The target is a helix-turn-helix domain protein from Planctomycetia.

Target sequence: MTESETEYLTIKAACELLGVSHNTLRSWGAAEKIVEYRHPVNNYRLFRKDDVLELKERLANPQPNKSAPAKQRKAK

Starting nanobody (VHH), numbered sequentially along the chain: QVQLQESGGGLVQAGGSLRLSCAASGSIGRIEIMGWYRQAPGKQRELLASIDSDGDTYYADSVKDRFTISRDNAKNTVYLQINSLKPEDTAVYYCNSLTRIRDGVFKSYWGQGTQVTVSS

This is the structural model for those sequences.
């Protein structure tokens, strides 16, 4: 039986979902508020989707809004 | 969806070699990284080697002189050549893919594993 595993977001996608800057999310990673995964072969910086969604819920509930509305913008 | 099937494990004498294979099927054009991990009983799964879509490779320090990862794009198969095997290499070896499923979103897929047992 094939196992389905964890979904991951790029830092860009995670920041867009959270409505925060890259620097803010990196700061939270350094403070261990969210786990940042780096793949050694190509240095991808990834975040588990479930962790990002949980963090988003925490931001929406306990504090006044610090983030801009999320926008889906494509550079490509 | 990506399906991974490992093969090539077995029992081998210390100092011997095996070649593990991982055949990928399904949405294989979206695979960004394939890699080999192992897990011995009671230990955490550890990354041994990876190869990305550009052919760049990574090896863990513990195996870099003995293991070689390679890819056959025509067969959608990644190999791990494991040489100079030691009893400490005994473990279940797993293939993994990191596959782009949407813009900015990746999913990790695992095979079911193949047992490698090294006797002294």
């Amino acid at each position: 039986m094939t196992e389905s595993e964890t979904e991951y977001l790029t830092i860009k996608a995670a920041c867009e979902l959270l409505g925060v800057s890259h620097n803010t999310l990196r700061s939270w990673g350094a403070a261990e508020k969210i786990v940042e995964y780096r793949h050694p072969v190509n240095n991808y910086r990834l975040f588990r989707k479930d962790d990002v969604l949980e963090l988003k819920e925490r931001l929406a509930n306990p504090q006044p809004n610090k983030s801009a509305p999320a926008k889906q913008r494509k550079a490509k | 969806q990506v399906q991974l099937q490992e093969s090539g494990g077995g029992l081998v004498q210390a100092g011997g070699s095996l070649r593990l294979s991982c055949a990928a099927s399904g949405s294989i054009g979206r695979i960004e990284i394939m890699g080999w991990y192992r897990q011995a009983p009671g230990k955490q799964r550890e990354l041994l080697a990876s190869i990305d879509s550009d052919g760049d490779t990574y090896y863990a320090d513990s195996v870099k002189d003995r293991f070689t990862i390679s890819r056959d794009n025509a067969k959608n198969t990644v190999y791990l050549q494991i040489n100079s095997l030691k009893p400490e290499d005994t473990a279940v070896y797993y293939c993994n893919s990191l596959t782009r499923i949407r813009d900015g979103v990746f999913k990790s897929y695992w095979g079911q594993g193949t047992q490698v047992t090294v006797s002294s």

All structures and effects described here come from computation, not experiment.

The first variant makes V105F and K107Y in the binder's CDR3, where Val105 touches target Leu9 and Lys107 lies against target Glu5 and Glu7. The calculation strongly disfavors it, and no reliable complex emerges. Aromatic rings may be too bulky here, and Lys107's positive charge probably suits its acidic neighbors.

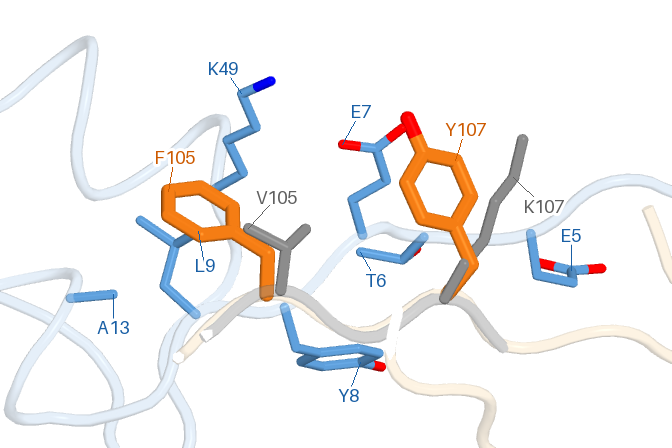
K107Y and V105F laid onto the earlier pose near target Glu5, Glu7 and Leu9, with old side chains gray, new ones orange and target residues blue. These views use one predicted model apiece and draw its polar contacts as dashes; the description keeps to bonds found in a majority of the models.

Next come Y58W in CDR2 and S108Y in CDR3. Tyr58 rests on target Pro40 and Val41, while Ser108 makes a backbone hydrogen bond with target Thr6. Predicted binding is improved, and both edits are carried forward. Trp58 keeps the same partners, and Tyr108 trades the hydrogen bond for contact with target Tyr8. Larger rings may cover these surfaces better, though neither edit is tested alone.

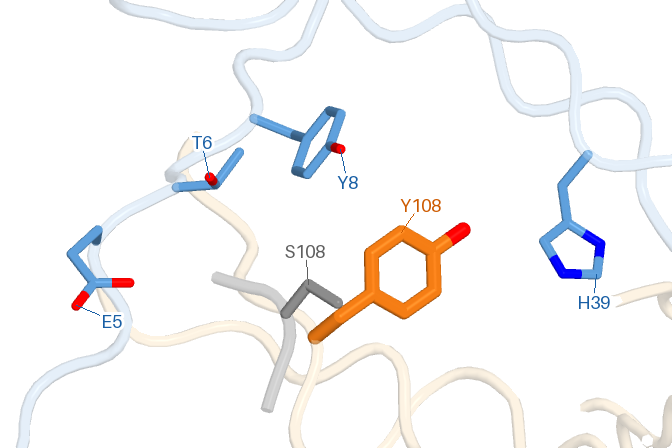
S108Y beside target Thr6, Tyr8 and His39.

G104W and V105I alter adjacent CDR3 residues: Gly104 bonds backbone to backbone with target Thr10, and Val105 now touches target Glu7 and Leu9. The pair is expected to hurt badly, and the binder cannot be placed with confidence. Added bulk may disturb the loop's strand-like pairing with the target.

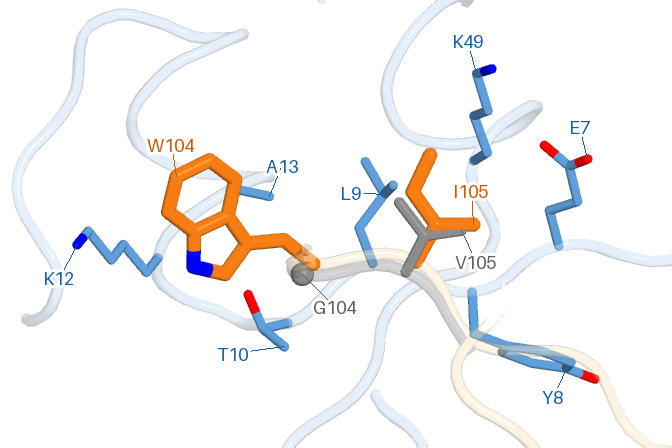
G104W and V105I near target Leu9, Thr10 and Ala13.

S50M replaces a CDR2 serine touching target Val41, and L98F a CDR3 leucine touching target Leu46. Predicted binding is greatly reduced. Both new residues keep those partners and reach target His39, with Met50 also meeting Pro40. The extra contacts do not explain the loss, though crowding is possible.

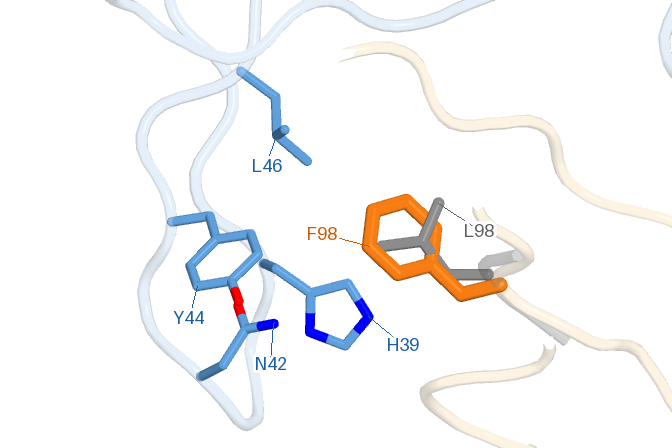
L98F near target His39 and Leu46.

G104H, F106Y and K107E arrive together in CDR3. Gly104 pairs with the target's backbone at Thr10, and Phe106 does so at Tyr8 while touching Thr10, Tyr44 and Leu46. Lys107 hydrogen-bonds to the backbone of target Ser4. This variant is heavily disfavored by the calculation. The pairing survives and His104 reaches target Lys12, but Tyr106 loses Leu46 and Glu107 moves to target Thr6. Placing a negative charge beside an acidic stretch may contribute.

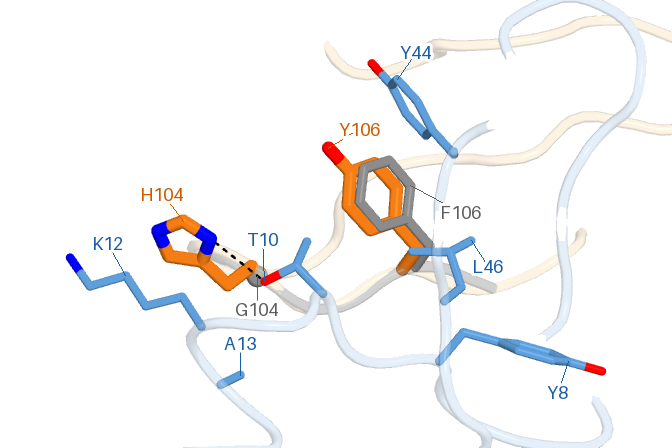
F106Y and G104H near target Tyr8, Thr10 and Lys12.

Another variant combines I33V in CDR1 with L98D and I101W in CDR3. Ile33 contacts target His39 and Val41, Leu98 target Leu46, and Ile101 target Glu7. Predicted binding falls sharply, with no dependable binding geometry. Putting aspartate against a hydrophobic surface is one plausible cost.

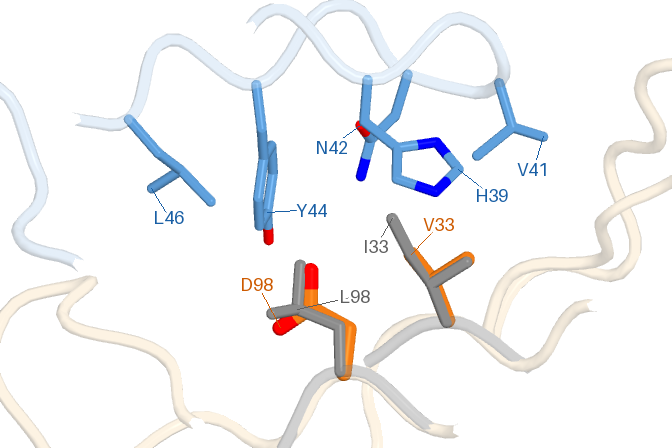
I33V and L98D laid onto the earlier pose near target His39, Val41 and Leu46.

G104D, V105I and Y108S change the CDR3 residues that meet target Thr10, Glu7 and Leu9, and Tyr8, respectively. They are expected to hurt greatly. Asp104 adds a hydrogen bond to Thr10 and Ser108 regains its bond to target Thr6, but binder Ile101, Arg102 and Ile105 all lack contact with Glu7. A shifted loop, which gives up Arg102's salt bridge, may be the reason.

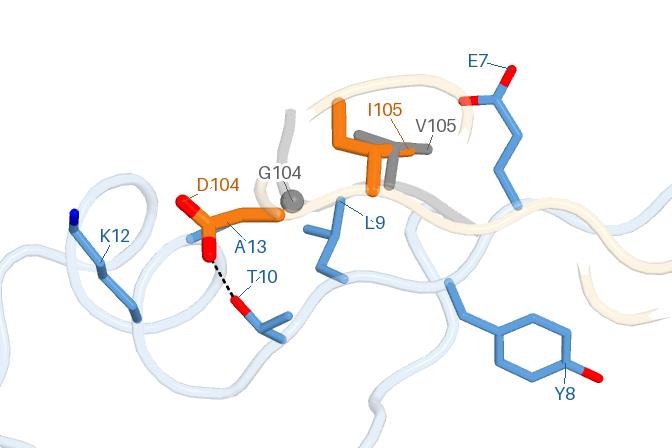
G104D and V105I near target Glu7, Thr10 and Lys12.

D52G and T57G remove CDR2 side chains that respectively touch and graze target Val41, while G104R changes the residue paired with target Thr10. The calculation is strongly against this variant and yields no trustworthy arrangement. The new glycines could loosen CDR2, or position 104 may again be poorly suited to a side chain.

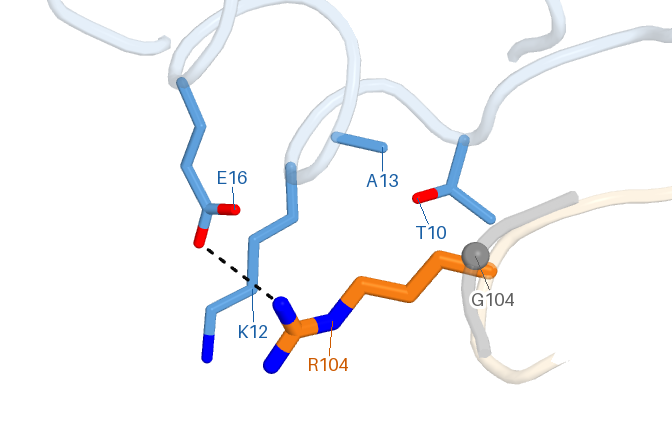
G104R near target Thr10, Lys12 and Glu16.

D52N, D103E and F106L follow. Asp52 touches target Val41, Asp103 in CDR3 has no lasting partner, and Phe106 pairs with target Tyr8 while lying against Thr10, Tyr44 and Leu46. The calculation favors this variant, which becomes the best design so far. Asn52 adds a hydrogen bond to target Asn42, and framework Arg45 forms a salt bridge with target Glu3. Glu103 stays free, and Leu106 keeps only the backbone pairing. The neutral amide may suit Asn42, but the credit cannot be divided.

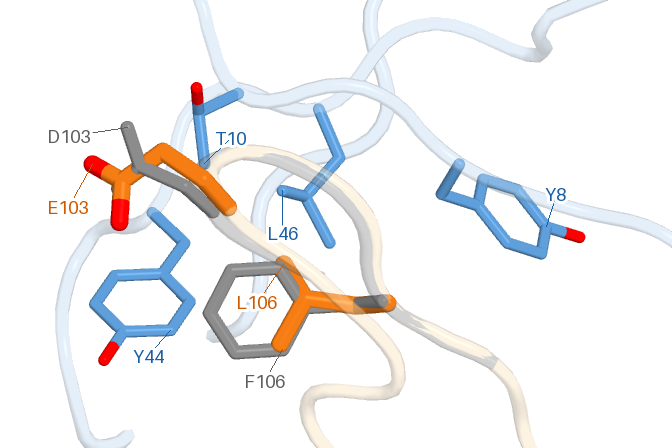
F106L and D103E with target Tyr8, Thr10, Tyr44 and Leu46.

I33E and Y108F replace an isoleucine nestled against target His39, Val41 and Asn42 and a tyrosine resting on target Tyr8. Predicted binding is reduced. Glu33 hydrogen-bonds to His39, Asn42 and the nearby backbone, and Phe108 keeps Tyr8, but binder Ser50 and Trp58 lose Val41. The new bonds may not repay the cost of burying a charge.

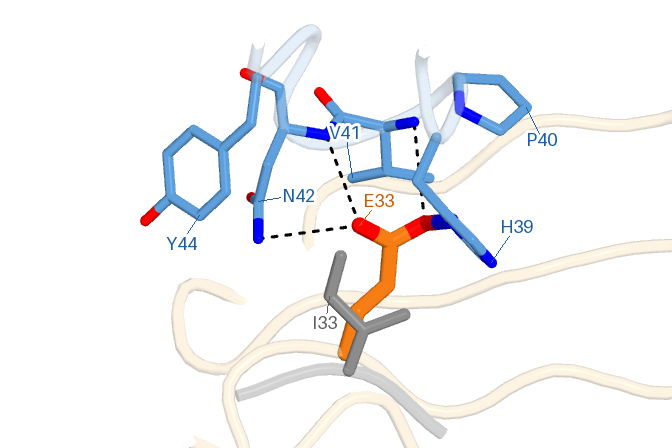
I33E beside target His39, Val41 and Asn42.

E32D shortens a CDR1 residue hydrogen-bonded to target Tyr44, while W58Y and Y108S restore the starting residues in place of rings touching target Pro40, Val41 and Tyr8. The combination is expected to hurt. Asp32 and Tyr58 keep their partners, but Ser108 exchanges Tyr8 for the backbone bond to target Thr6. This fits the earlier gain from larger rings, although E32D may also contribute.

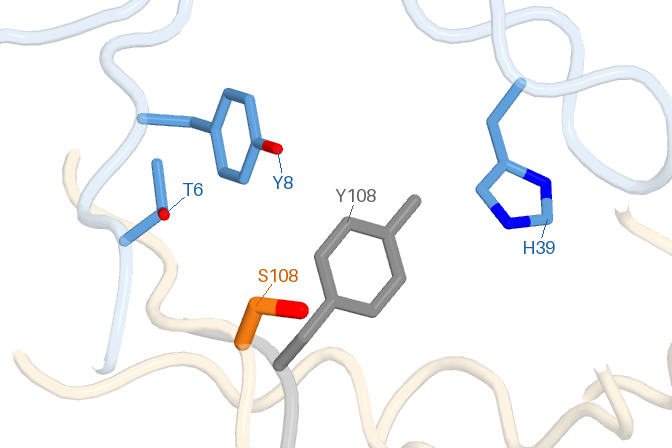
Y108S near target Thr6 and Tyr8.

E32D returns with I33T and S50L. Glu32 bonds to target Tyr44, Ile33 touches target His39, Val41 and Asn42, and Ser50 meets Val41. The drop in predicted binding is large. Asp32 switches to His39, Thr33 only brushes the target, and Leu50 reaches target Pro40 while binder Leu47 and Trp58 lose contacts there and at Val41, respectively. As with methionine, a larger residue at 50 may upset the fit.

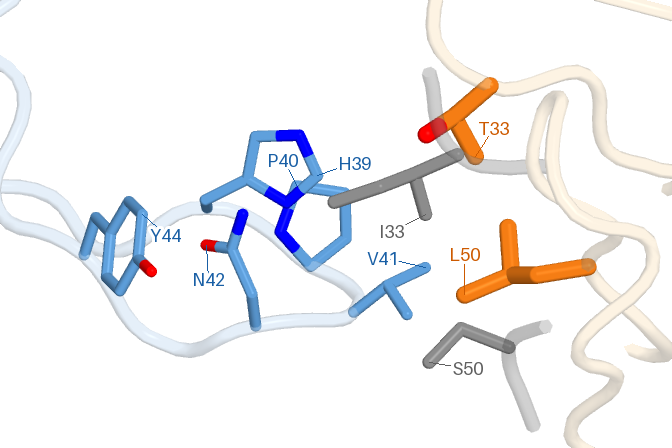
I33T and S50L near target His39, Pro40 and Val41.

E32V and I33R change the same CDR1 pair, which meets target Tyr44 and the His39–Asn42 stretch. The calculation disfavors the result. Val32 loses Tyr44 and bonds to Asn42 through its backbone, while Arg33 keeps His39 and Val41 but not Asn42. Valine's side chain cannot hydrogen-bond, and arginine probably suits this patch less well than isoleucine.

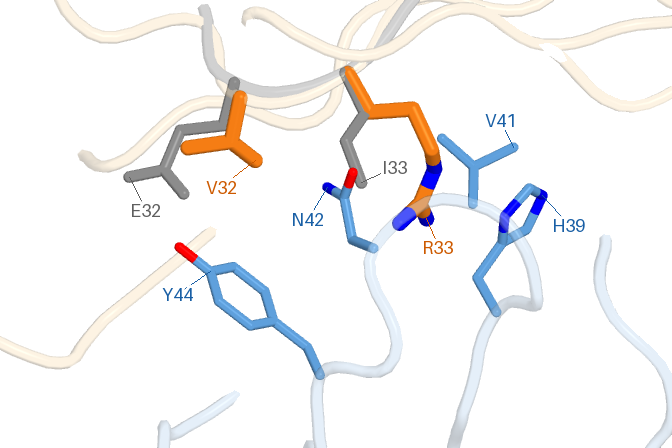
I33R and E32V near target His39, Asn42 and Tyr44.

G104P and V105S replace the glycine paired with target Thr10 and the valine touching target Glu7 and Leu9. Predicted binding is far weaker. Pro104, which has no backbone NH, loses the pairing and touches target Ala13. Ser105 hydrogen-bonds to Glu7 but leaves Leu9. Both losses could loosen CDR3's hold.

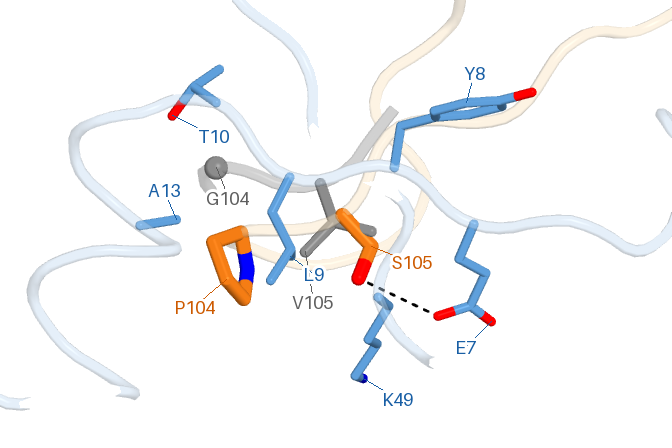
V105S and G104P near target Glu7, Leu9, Thr10 and Ala13.

N52Y and I101K alter an asparagine that touches target Val41 and bonds to Asn42, and an isoleucine beside target Glu7. Together they are expected to hurt severely, and the complex is left uncertain. Tyrosine may be too large to take over the amide's role, though the lysine could also be responsible.

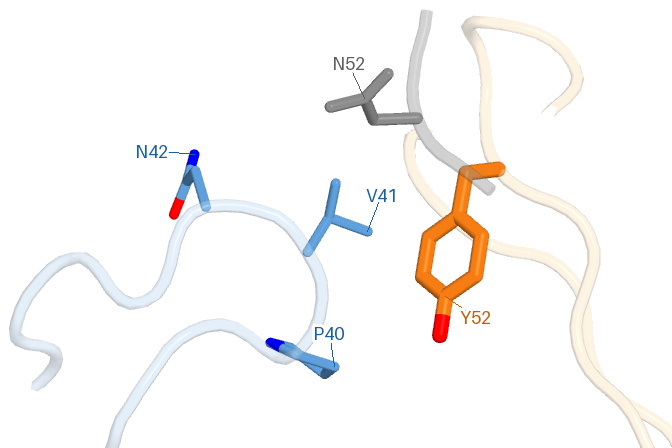
N52Y near target Pro40, Val41 and Asn42.

L98T and L106Q make two CDR3 leucines polar. Leu98 now only skims target His39, Tyr44 and Leu46, and Leu106 pairs with the backbone of target Tyr8. The variant is strongly disfavored by the calculation, with no convincing placement. Their sparse contacts do not explain this, but the leucines may support the loop's shape.

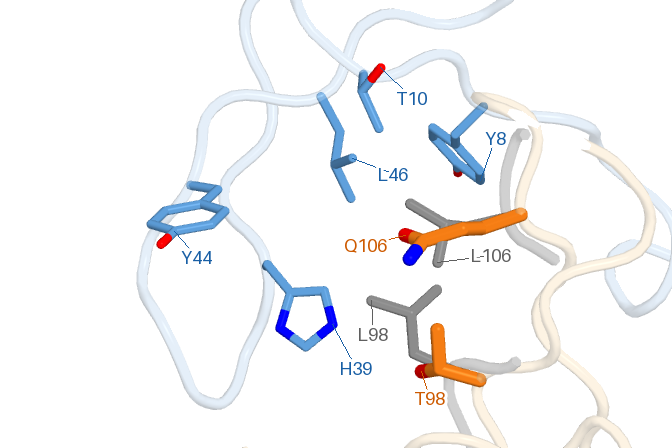
L106Q and L98T near target Tyr8, Tyr44 and Leu46.

The best design overall carries D52N, Y58W, D103E, F106L and S108Y. Its predicted binding is much improved over the start, and its modelled interface is moderately confident.

Final sequence: QVQLQESGGGLVQAGGSLRLSCAASGSIGRIEIMGWYRQAPGKQRELLASINSDGDTWYADSVKDRFTISRDNAKNTVYLQINSLKPEDTAVYYCNSLTRIREGVLKYYWGQGTQVTVSS

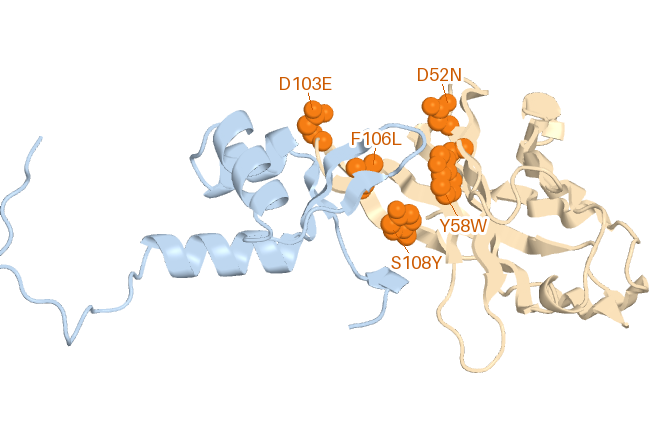
The final complex, with the target pale blue, the binder pale orange and side chains that differ from the start as orange spheres.

The predictions favor a binder that holds two parts of this target, although edits always came in groups, so single-position preferences are inferences. Along the target's Glu3–Thr10 stretch, they favor CDR3 backbone pairing through Gly104 and a hydrophobic residue such as Leu106, with Val105 against Leu9 and Tyr108 on Tyr8. Basic binder residues suit the acidic side chains there: Arg45 at Glu3, Lys107 at Glu5, and Arg102 at Glu7, beside Ile101. Around target His39–Tyr44, they favor hydrophobic cover of Pro40 and Val41 by binder Ile33, Leu47 and Trp58, a small residue at 50, and hydrogen bonds from Asn52 to target Asn42 and from Glu32 to target Tyr44.

The predictions argue against replacing binder Gly104, Val105, Leu98 or Ile33, enlarging Ser50, or removing the positive charge at 107. Extra contacts alone are no guide, since several variants gain them while predicted binding falls.